Designing a minibinder against lumazine synthase

The target was 6,7-dimethyl-8-ribityllumazine synthase from Legionellales.

Target sequence: MSNQNSVLVISSAYYATLAKKHLQQCEQFLQHSGLTYDIEHVKAGAYELPAVLLQFEKHRPYRGYLLLGLVLEGSTDHYQFIWQHLKECFIQFTLQGKFFGNAIVTASTHALLTERVEQGHRAKEAVEALNYLLNLNAKIKL

Starting binder sequence: NDDDDIDLSPEDRAKFEKFVQRVQDLIENGEFSIEALRELLDEVFPKLPSARLVARVQQFVREVLEAARQ

Here is the predicted structure of the unmutated complex.
Amino acid sequence: MSNQNSVLVISSAYYATLAKKHLQQCEQFLQHSGLTYDIEHVKAGAYELPAVLLQFEKHRPYRGYLLLGLVLEGSTDHYQFIWQHLKECFIQFTLQGKFFGNAIVTASTHALLTERVEQGHRAKEAVEALNYLLNLNAKIKL
Amino acid sequence: NDDDDIDLSPEDRAKFEKFVQRVQDLIENGEFSIEALRELLDEVFPKLPSARLVARVQQFVREVLEAARQ
Repeated sequence: MSNQNSVLVISSAYYATLAKKHLQQCEQFLQHSGLTYDIEHVKAGAYELPAVLLQFEKHRPYRGYLLLGLVLEGSTDHYQFIWQHLKECFIQFTLQGKFFGNAIVTASTHALLTERVEQGHRAKEAVEALNYLLNLNAKIKL
Repeated sequence: NDDDDIDLSPEDRAKFEKFVQRVQDLIENGEFSIEALRELLDEVFPKLPSARLVARVQQFVREVLEAARQ
């Protein structure tokens, strides 16, 4: 019997101080929504988040996943490489009916990244979107 | 049901409505396939999309795929 919380928060530790702040905000919104959750800390960047989701889906699946990452849009090649990977994974997850919330924050500068994390808009949107998807499942009685 | 309570920005709403129309066109023309849907998903997500857009797209795609299985 798999007895676990509804959501797995997959939290990248890259940009550690900001990542901790971002996680705290996501936790506050999860708690306000009444969503139960576990946290998997990833000692890597946003690129690795889908692989962690897939490992859990294979071995210990959750009802939904919240993907926390911070991406500084440094060189165009680096950002495009990360984005292309994440986009393809999001497409595949969508086609497979896997529920996830996109809490990945991007910015062109560290100052803007900090501002966006501190405002908490992405965290709020991602949690609300995931909560909506999980409640929709309950209505359909899947 | 008009209890749909995810709000999209005007820009994201336009993207979502265009995506929905294109999926409907594929179905009406007898051209729907998982590969065609994947191509439309690639277009609707040109970069990291908003969390709300992702959720609406996920909801719609789930409905389409469940309808196709019946």

All structures and binding effects described here were predicted by computation, not measured.

1. R38F+A51R+R52L had a strongly negative predicted effect relative to the starting binder. Binder R38 and R52 had formed salt bridges with target E88 and E128, while the small A51 sat against target E125 and A126. The variant could not be placed reliably, so lost charge pairing and crowding at position 51 were only possible causes.

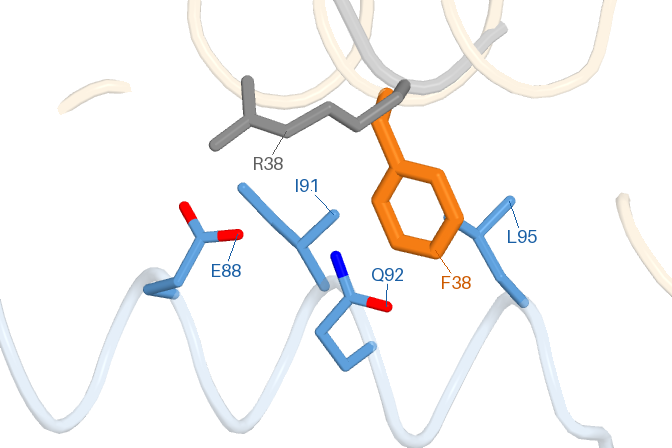
R38F overlaid on the earlier pose near target E88, I91, Q92 and L95, with the old side chain gray, the new one orange and target residues blue. The close-ups each come from a single predicted structure, whose polar contacts are dashed; the description keeps to bonds found in a majority of the models.

2. P46E had a positive predicted effect and gave the new working design. The loop proline had only grazed target W83 and K87, whereas E46 made a backbone hydrogen bond with W83. Binder D42 and F45 lost their backbone hydrogen bonds to target K87, suggesting that the loop settled differently without the proline.

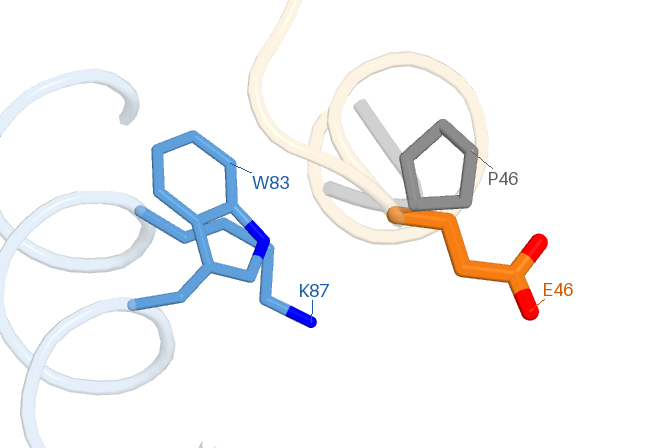
P46E beside target W83 and K87.

3. For A51F+R62D+L65R, the predicted effect was strongly negative. These helix 3 positions had rested on target E125 and A126, F99, and L95, respectively. No dependable complex emerged, but bulk at 51 or new charges beside hydrophobic target residues could have been responsible.

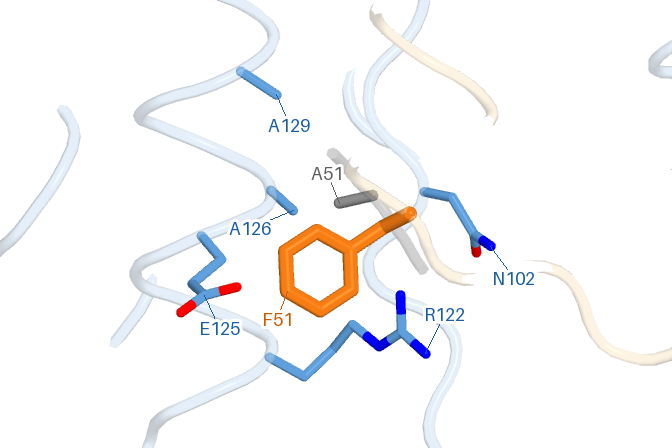
A51F among target N102, R122, E125, A126 and A129.

4. A55I+Q58S was also strongly negative in the prediction, with no trustworthy binding mode. Binder A55 had fitted against target A129 and L133, and binder Q58 had lain against target T94, F100 and L133 while hydrogen bonding to the F100 backbone. Isoleucine may have been too large, or serine too short to reach.

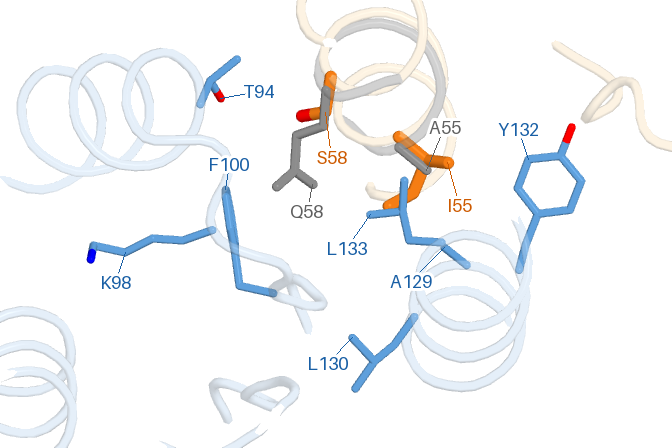
A55I+Q58S with target T94, F100, A129 and L133.

5. The predicted effect of R38Q+L41K+Q59L was strongly negative, and the binder's placement became uncertain. Binder R38 had contacted target I91 and L95, and binder Q59 had hydrogen bonded to target Y132. Binder L41 had covered target I91, T94 and L95, a largely nonpolar patch where lysine would probably be costly, though that change was not tested alone.

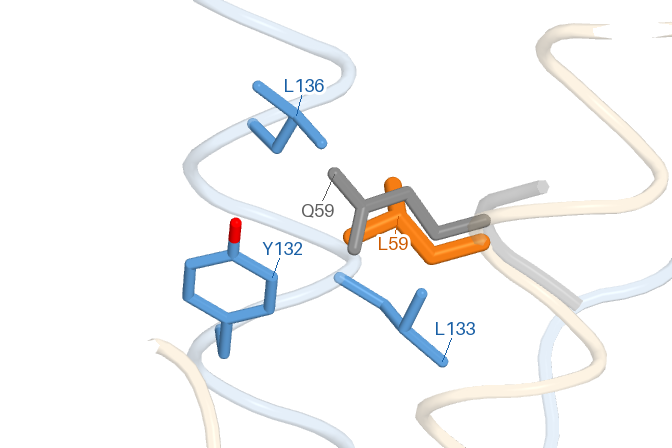
Q59L near target Y132, L133 and L136.

6. L48P+Q59V had a positive predicted effect, and both changes were kept. Binder P48 stayed on target W83 but lacked the leucine's contact with T106; binder V59 stayed on target L136 but gave up the glutamine's packing and hydrogen bond with Y132. These losses did not explain the gain, which might have come from a stiffer loop or a more hydrophobic helix face.

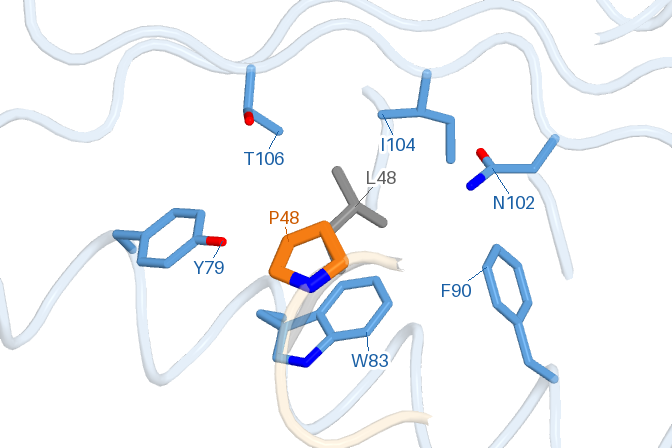
L48P with target Y79, W83, F90 and T106.

7. With E46W+P49Y+R62T, the predicted effect was neutral, and the working design stood. The new residues only brushed the target, giving up hydrogen bonds with its W83, N102, R122 and N137 and a salt bridge with its K87. New hydrogen bonds from binder D5 and S50 to target Y132 and E125 may have compensated.

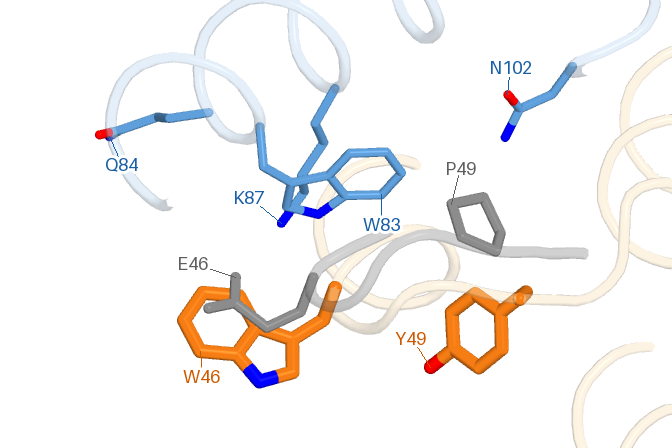
E46W+P49Y near target W83, Q84, K87 and N102.

8. F45M+R62G made essentially no predicted difference and was not kept. Binder F45 had lain against target K87, F90 and I91; methionine retained only K87 and added a backbone hydrogen bond with target W83. Glycine dropped the arginine's contacts with target F99 and N137, so these were either dispensable or offset elsewhere.

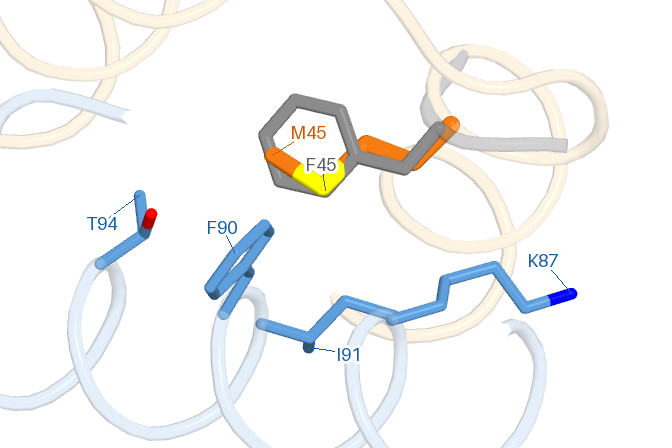
F45M beside target K87, F90, I91 and T94.

9. R62T alone had a positive predicted effect and entered the working design. The arginine had leaned on target F99 and hydrogen bonded to N137, whereas threonine scarcely reached F99. Binder P49, A51 and A55 also lost contacts, so the interface offered no clear reason for the improvement.

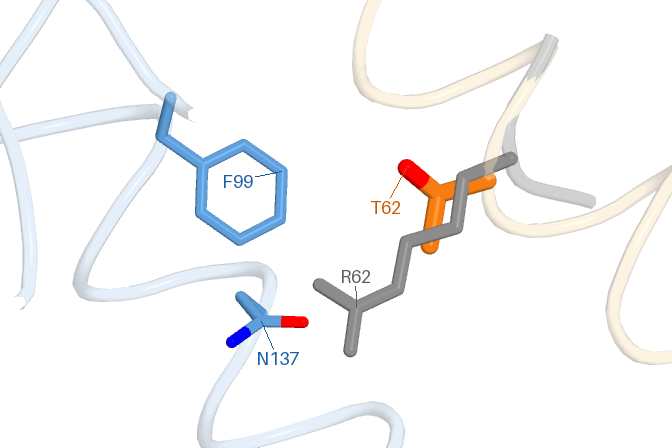
R62T near target F99 and N137.

10. R52Q+Q58R produced a large negative predicted effect. Binder Q52 still touched target E125 but had no salt bridge with E128. Binder R58 hydrogen bonded to the backbone of target G97 and K98 instead of F100, and binder L65 came off target L95. Either change could have been the costly one.

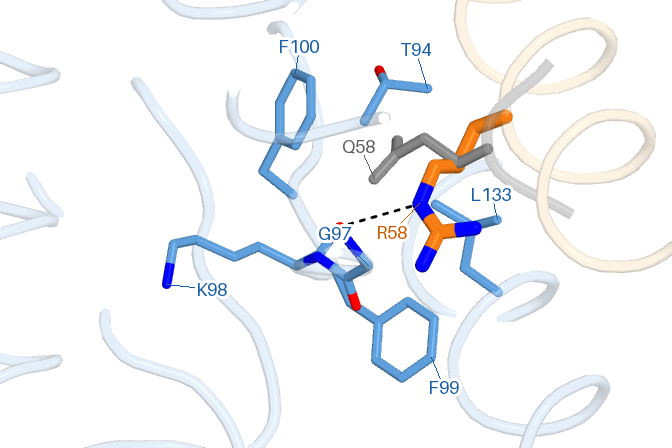
Q58R among target T94, G97, K98, F99, F100 and L133.

11. For A55W, the predicted effect was strongly negative. The alanine had touched target A129, and tryptophan reached Y132 and L133 as well, but binder E46 lost its salt bridge with target K87. Together with the variant containing A55I, this suggested that the helices approached too closely here to take a large side chain comfortably.

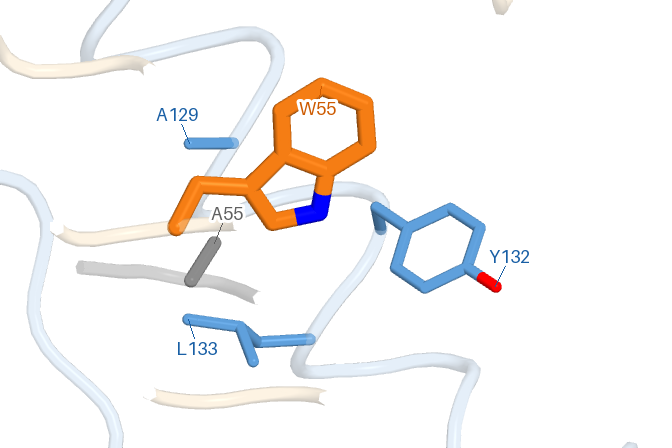
A55W with target A129, Y132 and L133.

12. R38L had a strongly negative predicted effect. The arginine had rested on target L95, but leucine lay against target K87 and I91, and the binder shifted. Binder L37 and L41 both left target L95, and L41 also left T94. The long arginine side chain probably helped keep helix 2 in register over this patch.

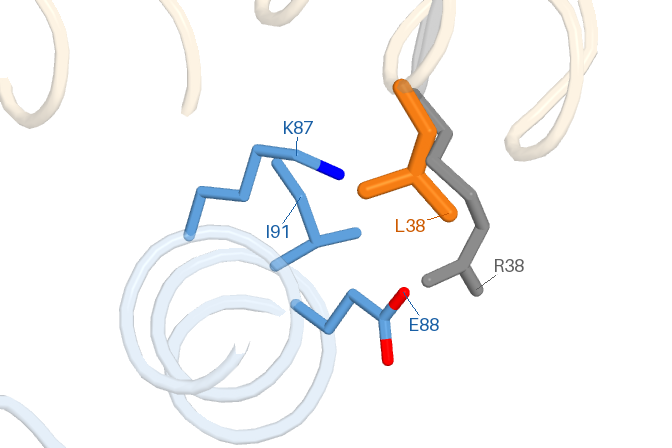
R38L near target K87, E88 and I91, with the earlier binder overlaid on the variant's pose.

13. The predicted effect of K47R+E63N was neutral, and neither change was retained. Before and after, binder position 47 only skimmed target W83 and position 63 only skimmed target I140, consistent with tolerant sites at the rim.

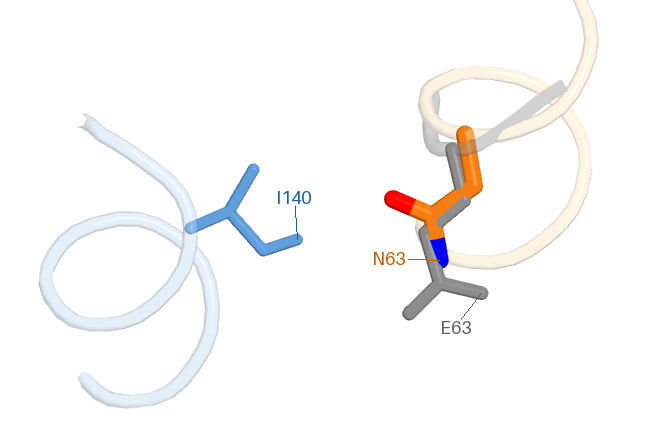
E63N beside target I140.

14. D2E+L26A+E63R was positive in the prediction and became the working design. Binder positions 2 and 26 had no persistent target contact in either form. Binder R63 settled against target I140, which the glutamate had hardly reached. Arginine's longer aliphatic stem may have helped, although its contribution was not isolated.

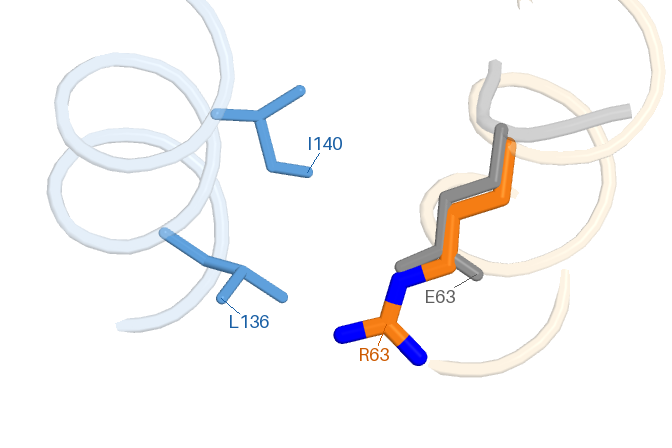
E63R near target L136 and I140.

15. E17D+R56V had a positive predicted effect and was carried forward. Binder position 17, in helix 1, stayed out of the interface, while V56 lightly touched target Y132, where the arginine had made no lasting contact. Binder P49 and V59 gained packing against target F90 and L133, so the pair may have let the binder seat more snugly.

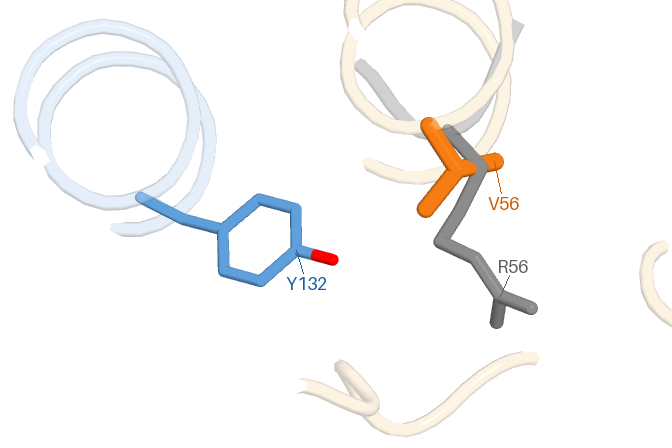
R56V beside target Y132.

16. For L37I+F45L+A51Q, the predicted effect was strongly negative. Binder I37 kept target L95, but binder L45 lost the phenylalanine's contact with target F90. Binder Q51 left target E125 and hydrogen bonded to the N102 backbone, while binder P49 lost both N102 and F90, and binder E46 lost its bond with target W83. New contacts, including a backbone hydrogen bond from L45 to W83, apparently did not make up for the disturbed loop.

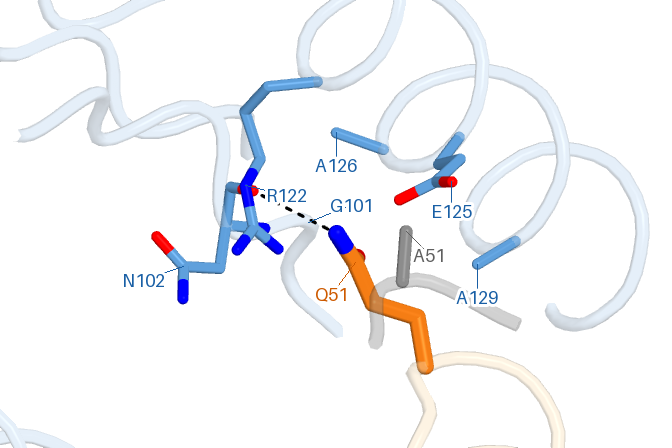
A51Q among target N102, R122, E125 and A126.

17. V59I was neutral in its predicted effect, so valine stayed. Isoleucine kept the contacts with target L133 and L136 and added Y132, but binder R52 lost its salt bridge with target E128, perhaps cancelling any benefit.

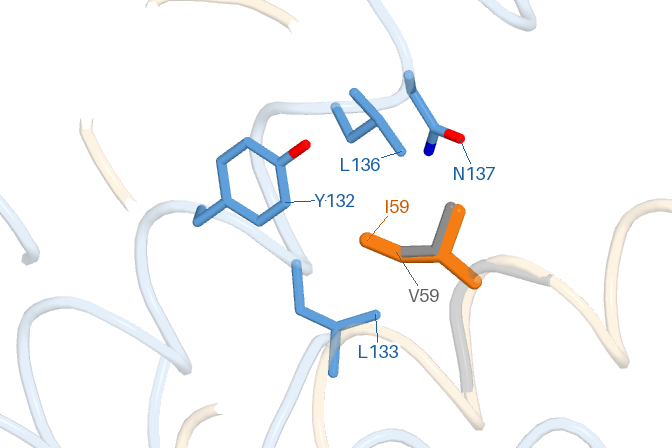
V59I with target Y132, L133, L136 and N137.

The best design overall was variant 15, which carried D2E+E17D+L26A+P46E+L48P+R56V+Q59V+R62T+E63R. Its predicted improvement over the start was large, and its interface was modelled with confidence.

Final sequence: NEDDDIDLSPEDRAKFDKFVQRVQDAIENGEFSIEALRELLDEVFEKPPSARLVAVVQVFVTRVLEAARQ

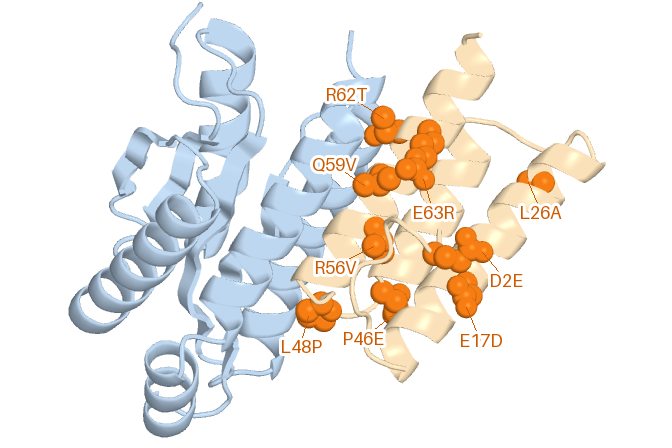
The final complex, with the target pale blue, the binder pale orange and side chains that differ from the start as orange spheres.

The predictions favored a binder that covered the target's I91, T94 and L95 patch with hydrophobic side chains, supplied by L37, L41, V61 and L65, with arginine rather than leucine alongside at 38. Binder F45 and the E46, P48 and P49 loop covered target W83 and F90 and made backbone hydrogen bonds with W83 and N102. Binder V54 and Q58 met target F100, the glutamine being long enough to bond to its backbone. Valine or isoleucine at binder position 59 suited target L133 and L136, while binder D42 and R52 complemented the charges of target K87 and E128. At the binder's rim, threonine was preferred to arginine at 62, and V56 and R63 came with improved variants.

The clearest things to avoid were tryptophan at binder position 55 and leucine at 38, each tested alone. The predictions also favored keeping alanine at 51, glutamine at 58 and uncharged residues at 41 and 65, though that evidence came only from combined changes. Extra contacts were no guarantee of better predicted binding, and preserving the close fit of the helices and loop appeared to matter more.